A nanobody against a bacterial HPr domain-containing protein

Our target is a bacterial HPr domain-containing protein: METLNVSKKVMVQNAQGLHARPADLFVKTANRYSSSIEVTKGSETVDGKSILNILTLAAEQGTELEIHAIGDDANEALAALTELFEQGFE

Our starting nanobody, numbered sequentially along the chain: QVQLVESGGGLVQAGGSLRLSCAASGSISENYIRGWYRQAPGKQRELVAAISSSGEAKYADSVKGRFTISRDNAKNTVYLQMNSLKPGDTAVYYCNLILFRGDGLLDYWGQGTQVTVSS

Structure prediction before any mutation:
């Protein structure tokens, strides 16, 4: 068994950015998985399972982020989180 | 419905201090996040500080050690103490309230208060 370490760049497409409902949805989704989740904006990396940390990014529409997942279910976590961005958090 | 009223902005010399207040009218549930954001001309809005109902607070790196977020639950008010102000802190400051409810959440914003730091 190997611990997976995967990442993917995503774009914030929704008008609200990672604030309020989108931020809450991201964090709740991330917390469904055992993998560690980190989100990077530029040089700032935060814990993706913490609502205060996600809000601190202040990622607005048009921002590029990188999601990092490490753990046994990392592929599943990354896929679920990427889908949120692709659907604009709808 | 909750309304947010900001106060405490104004003109201050570099090195000075200001204290912003944001009073909420109406009932606030026990599960919330209160925040301060700012936006300078030509720049994106950025988080300055946020505090959760548990009392945990987070700050932007640019204000750590200079700004403090606090709250008075009896007055439904959140504060931003801004010390050692720099011209780069000049912006419109907005307070934000996120209320978490069983079936969703509500997101409220104040109208903003201008802070101008002169050299």
């Amino acid at each position: 068994m190997e611990t997976l370490n995967v990442s993917k760049k995503v774009m914030v497409q929704n008008a609200q950015g990672l604030h309020a409902r989108p931020a809450d949805l991201f964090v709740k989704t991330a917390n469904r998985y055992s993998s560690s989740i980190e989100v990077t904006k530029g040089s700032e990396t935060v814990d993706g399972k913490s609502i205060l940390n996600i809000l601190t990014l202040a990622a607005e529409q048009g921002t590029e982020l990188e999601i990092h997942a490490i753990g046994d279910d990392a592929n599943e976590a990354l896929a679920a989180l990427t889908e949120l961005f692709e659907q604009g958090f709808e | 419905q909750v309304q947010l009223v900001e106060s405490g902005g104004g003109l201050v010399q570099a090195g000075g201090s200001l204290r912003l207040s944001c009073a909420a009218s109406g009932s606030i549930s026990e599960n919330y996040i209160r925040g301060w954001y700012r936006q300078a001309p030509g720049k994106q809005r950025e988080l300055v500080a946020a505090i959760s109902s548990s009392g945990e607070a987070k700050y932007a790196d640019s204000v750590k050690g200079r700004f403090t977020i606090s709250r008075d639950n009896a007055k439904n008010t959140v504060y931003l103490q801004m010390n050692s102000l720099k011209p780069g802190d000049t912006a419109v400051y907005y307070c934000n309230l996120i209320l978490f409810r069983g079936d969703g959440l509500l997101d409220y914003w104040g109208q903003g208060t201008q802070v101008t730091v002169s050299s």

Every structure and outcome here is a computed prediction, unchecked by experiment.

Round 1. We begin with Ile33Val in the binder's CDR1, where isoleucine rests against the target's helical Ile51, Leu52 and Leu55. The substitution leaves the predicted hold looser than the running best's. Valine keeps both leucines but loses Ile51, suggesting that this greasy patch needs the longer side chain. Ile33 stays.

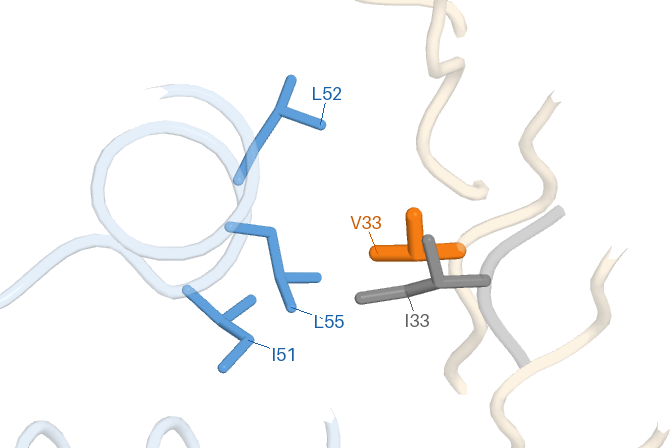
Ile33Val beside target Ile51, Leu52 and Leu55, with the old side chain gray, the new one orange and target residues blue. Only one of the repeated predictions is pictured each time, with dashes for its possible hydrogen bonds; the text follows the consensus of the predictions, so the two can differ.

Round 2. Next come Ser52Gly in CDR2 and Asp107Tyr in CDR3. The serine grazes target Leu52; the aspartate hydrogen-bonds to target His19 and touches Ala20. Predicted binding gets much worse. No reliable pose emerges, and this pair alone cannot tell us which substitution is responsible. We keep neither.

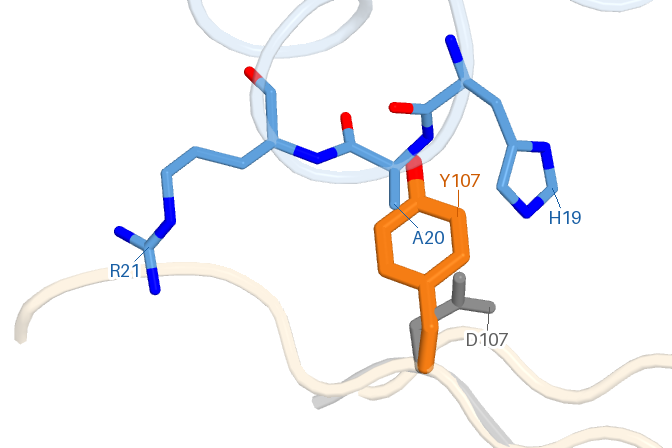
Asp107Tyr, overlaid on the earlier design's pose, with target His19, Ala20 and Arg21.

Round 3. Ile98Leu alters a CDR3 residue lying against target Ala20 and Leu55. We would expect this variant to bind about as tightly as the running best. Leucine meets the same partners, so either branching pattern seems to serve. The running best stands.

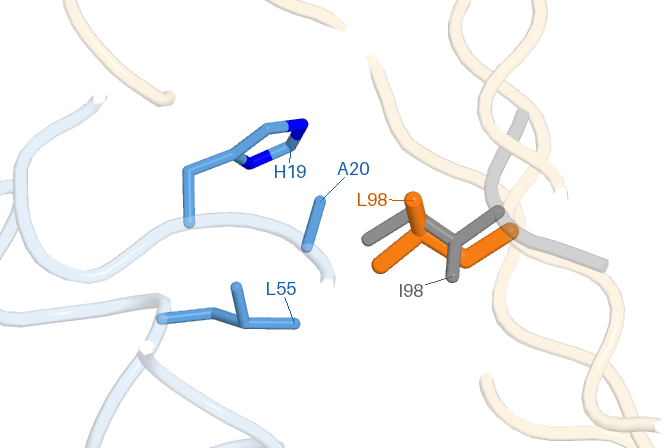
Ile98Leu with target His19, Ala20 and Leu55.

Round 4. Take Leu105Ile with Asp107Ser, both in CDR3. The leucine contacts target Ala20 and Arg21, while the aspartate bonds to target His19. The flag here is a possible large affinity loss. The binder cannot be placed confidently. Removing the acid is again a suspect, though isoleucine may contribute, and we drop both.

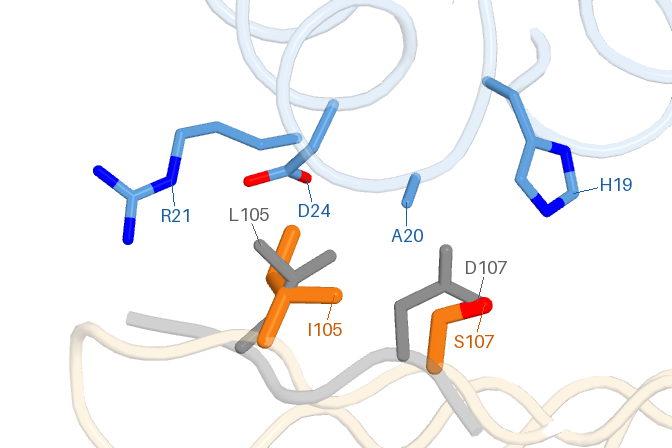
Leu105Ile and Asp107Ser with target His19, Ala20, Arg21 and Asp24.

Round 5. Now we try Ser52Gly alone, at that glancing contact with target Leu52. The modelled hold stays about as it was. Glycine still brushes the leucine, and binder Gln44 gains a hydrogen bond to target Glu60. We retain serine, but this points to Tyr107 as the trouble in round 2.

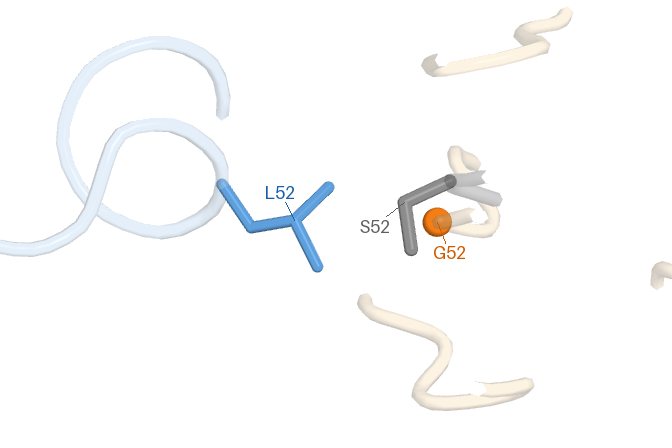
Ser52Gly beside target Leu52.

Round 6. Asn96Gly removes a side chain at the base of CDR3 that only skims target His19. Predicted binding gets far worse, with no trustworthy pose. So faint a contact hardly explains that; perhaps asparagine supports the loop or its neighbours around the histidine. Asn96 stays.

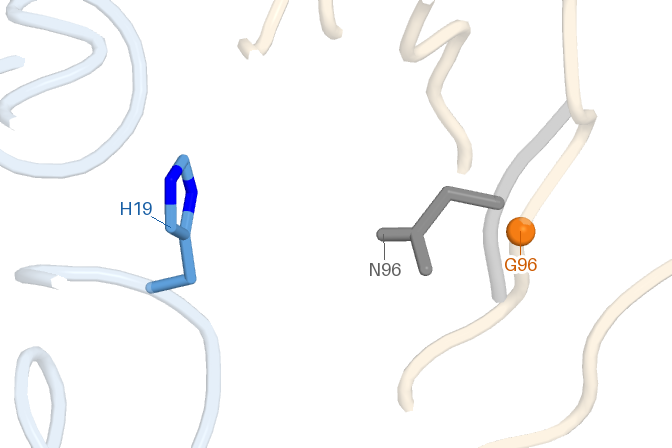
Asn96Gly beside target His19.

Round 7. Consider Tyr59Trp in CDR2 with Phe100Gln in CDR3. The tyrosine brushes target Thr56, and the phenylalanine leans against target Asp24. We would expect weaker binding than the running best's. Gln100 hydrogen-bonds to that aspartate, but Trp59 finds no stable partner, binder Asp107 loses its bond to target His19, and binder Leu47 leaves target Leu55. The new bond apparently cannot repay those losses, and neither substitution is kept.

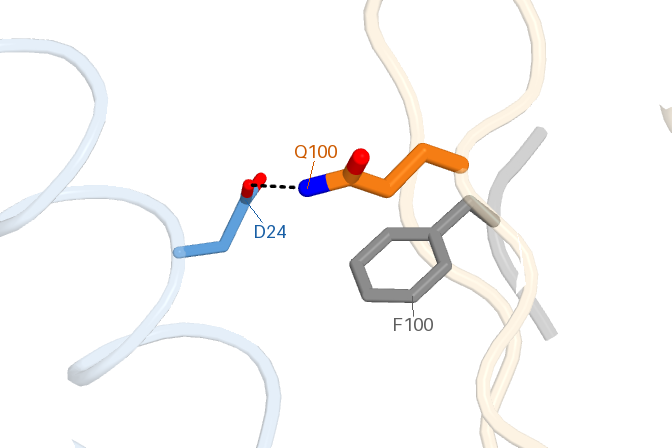
Phe100Gln beside target Asp24.

Round 8. Glu56Leu changes a CDR2 residue resting on target Leu52. We flag a possible affinity loss. Leucine touches the same residue, so contacts do not explain the result. A hydrophobic neighbour evidently need not call for a hydrophobic replacement, and Glu56 stays.

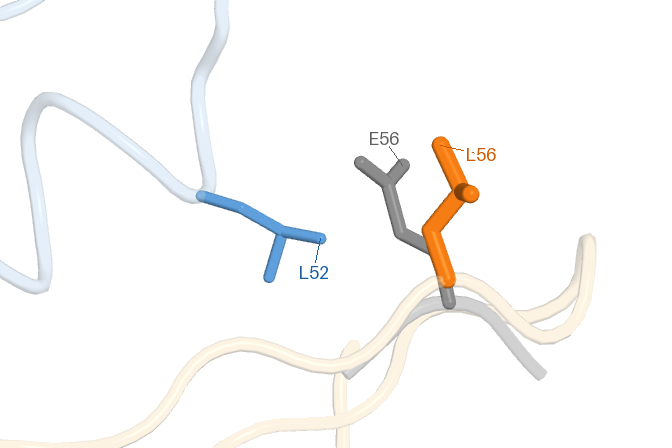
Glu56Leu beside target Leu52.

Round 9. Here Ile98Leu accompanies Leu105Val. The old isoleucine meets target Ala20 and Leu55; the old leucine meets target Ala20 and Arg21. Together they leave the predicted hold tighter. Those contacts survive, while Leu98 adds target His19 and Val105 adds target Asp24. Since Ile98Leu alone was neutral, valine probably matters, by itself or with Leu98, perhaps letting CDR3 settle closer to the helix. This becomes the running best.

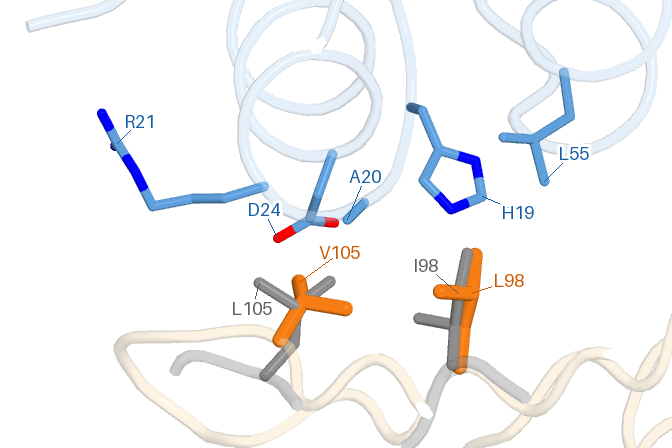
Leu105Val and Ile98Leu with target His19, Ala20, Arg21, Asp24 and Leu55.

Round 10. Asp107Glu lengthens the acid that bonds to target His19 and touches Ala20. Computed binding stays roughly where it was. Glutamate preserves the hydrogen bond, although it leaves Ala20, and binder Tyr37, Leu98 and Trp109 lose interactions with the histidine. The carboxylate seems more important than its reach. We continue with aspartate.

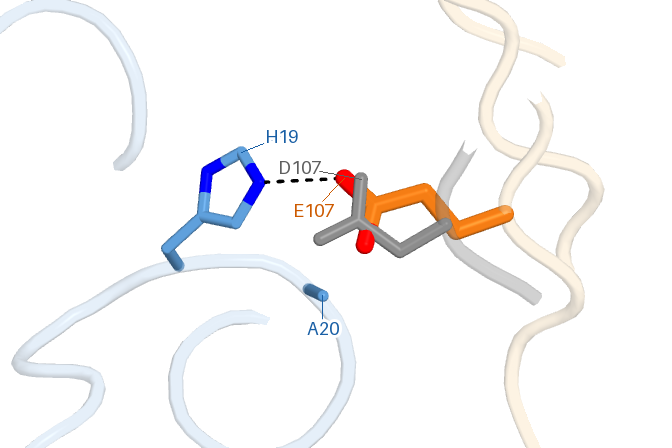
Asp107Glu with target His19 and Ala20.

Round 11. Lys58Asn replaces a CDR2 lysine lying along target Leu52. We would expect this variant to bind more tightly than the running best. Asparagine trades that contact for a hydrogen bond to target Thr56, its short amide plausibly suiting the threonine better than a long, flexible, charged chain. We carry it forward.

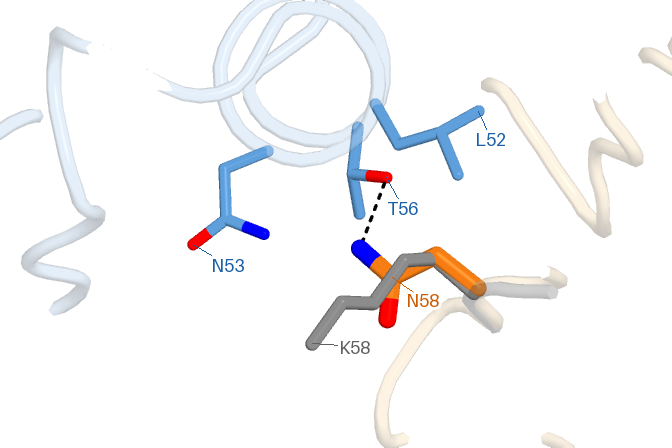
Lys58Asn with target Leu52, Asn53 and Thr56.

Round 12. With Asn96Ser, we revisit the light touch on target His19. The flag is a possible steep drop in affinity. Serine makes no lasting target contact. As with glycine, a smaller residue seems unable to fill asparagine's role, which may be structural. We discard it.

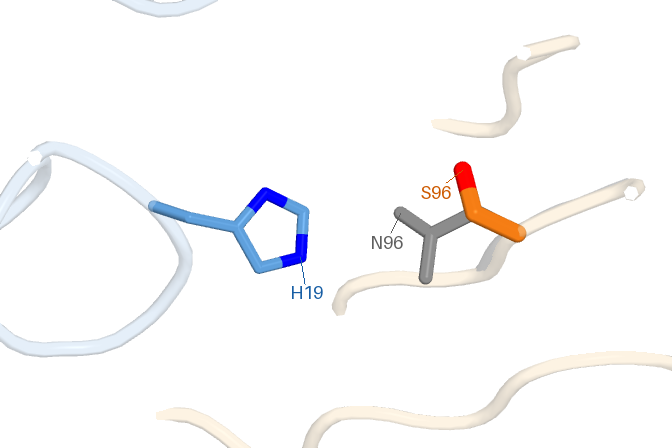
Asn96Ser beside target His19.

Round 13. Now take Leu98Phe with Val105Ala. The leucine contacts target His19, Ala20 and Leu55, and the valine contacts target Ala20, Arg21 and Asp24. The predicted hold becomes much looser, and no dependable pose appears. Phenylalanine may crowd the interface, or alanine may leave a gap; we cannot separate them, and keep neither.

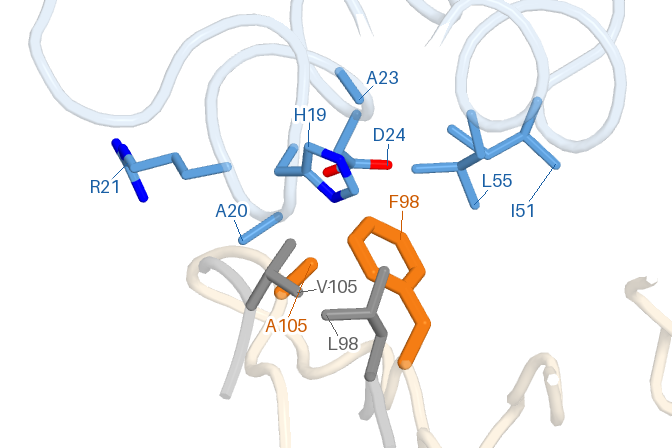
Leu98Phe and Val105Ala with target His19, Ala20, Arg21, Ala23, Asp24, Ile51 and Leu55.

Round 14. Asn58Gly and Tyr59His change CDR2 neighbours, the first hydrogen-bonded to target Thr56, the second just grazing it. Modelled binding gets far worse. Glycine only skims target Leu52 and Thr56, and histidine's contact remains faint. The missing bond is a plausible cause, though added flexibility or losing tyrosine could also matter. Both are dropped.

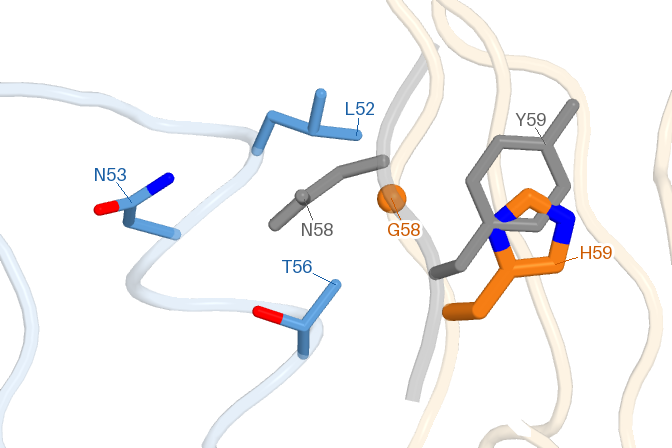
Asn58Gly and Tyr59His with target Leu52, Asn53 and Thr56.

Round 15. We turn to Glu56Trp with Asp107Ile. The glutamate sits against target Leu52, and the aspartate engages target His19 and Ala20. We would expect much weaker binding than the running best's. There is no convincing pose. Isoleucine's side chain cannot hydrogen-bond to the histidine, but tryptophan may share the blame, since leucine there was also unfavorable. Neither stays.

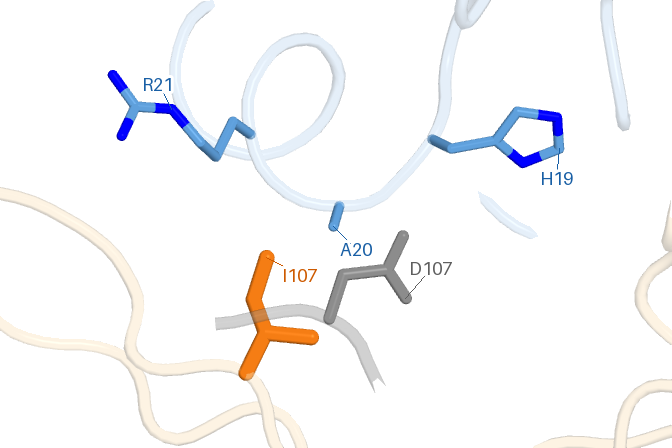
Asp107Ile with target His19, Ala20 and Arg21.

Round 16. Phe100Leu comes with Val105Leu. Both old residues touch target Asp24, and the valine also meets Ala20 and Arg21. We flag a possible loss of affinity. Both leucines miss that aspartate, with Leu100 moving to target Ile51. Binder Arg101 and Gly104 gain backbone hydrogen bonds to target Lys28, but binder Tyr37 and Leu98 lose interactions with target His19, and binder Gln44 no longer rests against target Glu60. The binder seems to shift unfavorably, so we keep neither substitution.

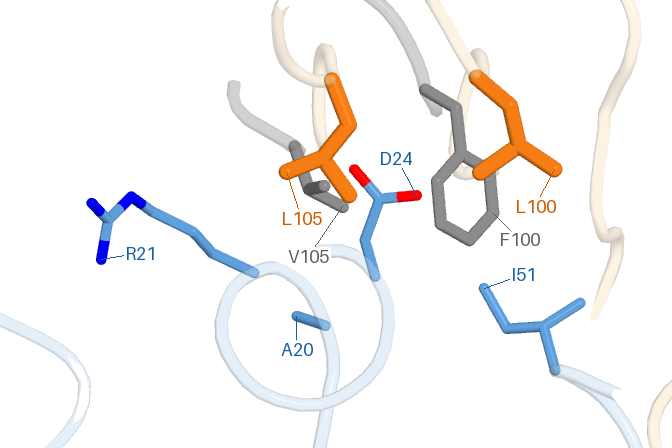
Val105Leu and Phe100Leu with target Ala20, Arg21, Asp24 and Ile51.

Our best design, then, carries Lys58Asn, Ile98Leu and Leu105Val. It is predicted to bind far better than the start, with moderate confidence in its interface.

Its sequence is: QVQLVESGGGLVQAGGSLRLSCAASGSISENYIRGWYRQAPGKQRELVAAISSSGEANYADSVKGRFTISRDNAKNTVYLQMNSLKPGDTAVYYCNLLLFRGDGVLDYWGQGTQVTVSS

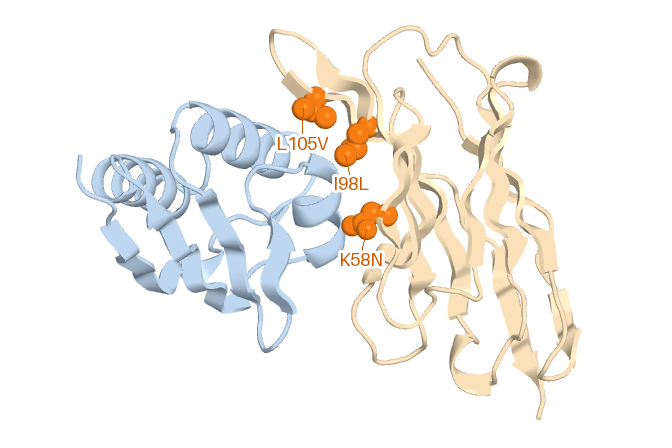
The final complex, with the target pale blue, the binder pale orange and side chains that differ from the start as orange spheres.

So what does this target want? Around its loop residue His19, the predictions favor hydrogen bonds from binder Tyr37 and an acid at 107, with Trp109 alongside and Asn96 preserved. Against the target's helical Ile51, Leu52 and Leu55, they favor aliphatic cover from binder Ile33, Leu47 and Leu98, with Glu56 retained. Beside target Ala20, Arg21 and Asp24, they favor a compact Val105, and the best design keeps Phe100. Binder Asn58 supplies a short polar partner for target Thr56, and framework Gln44 bonds to target Glu60.

The predictions argue against shrinking binder positions 33 or 96 and making 56 hydrophobic. They also discourage removing the acid at 107, or putting an aromatic at 98 and alanine at 105, although that evidence comes from paired substitutions.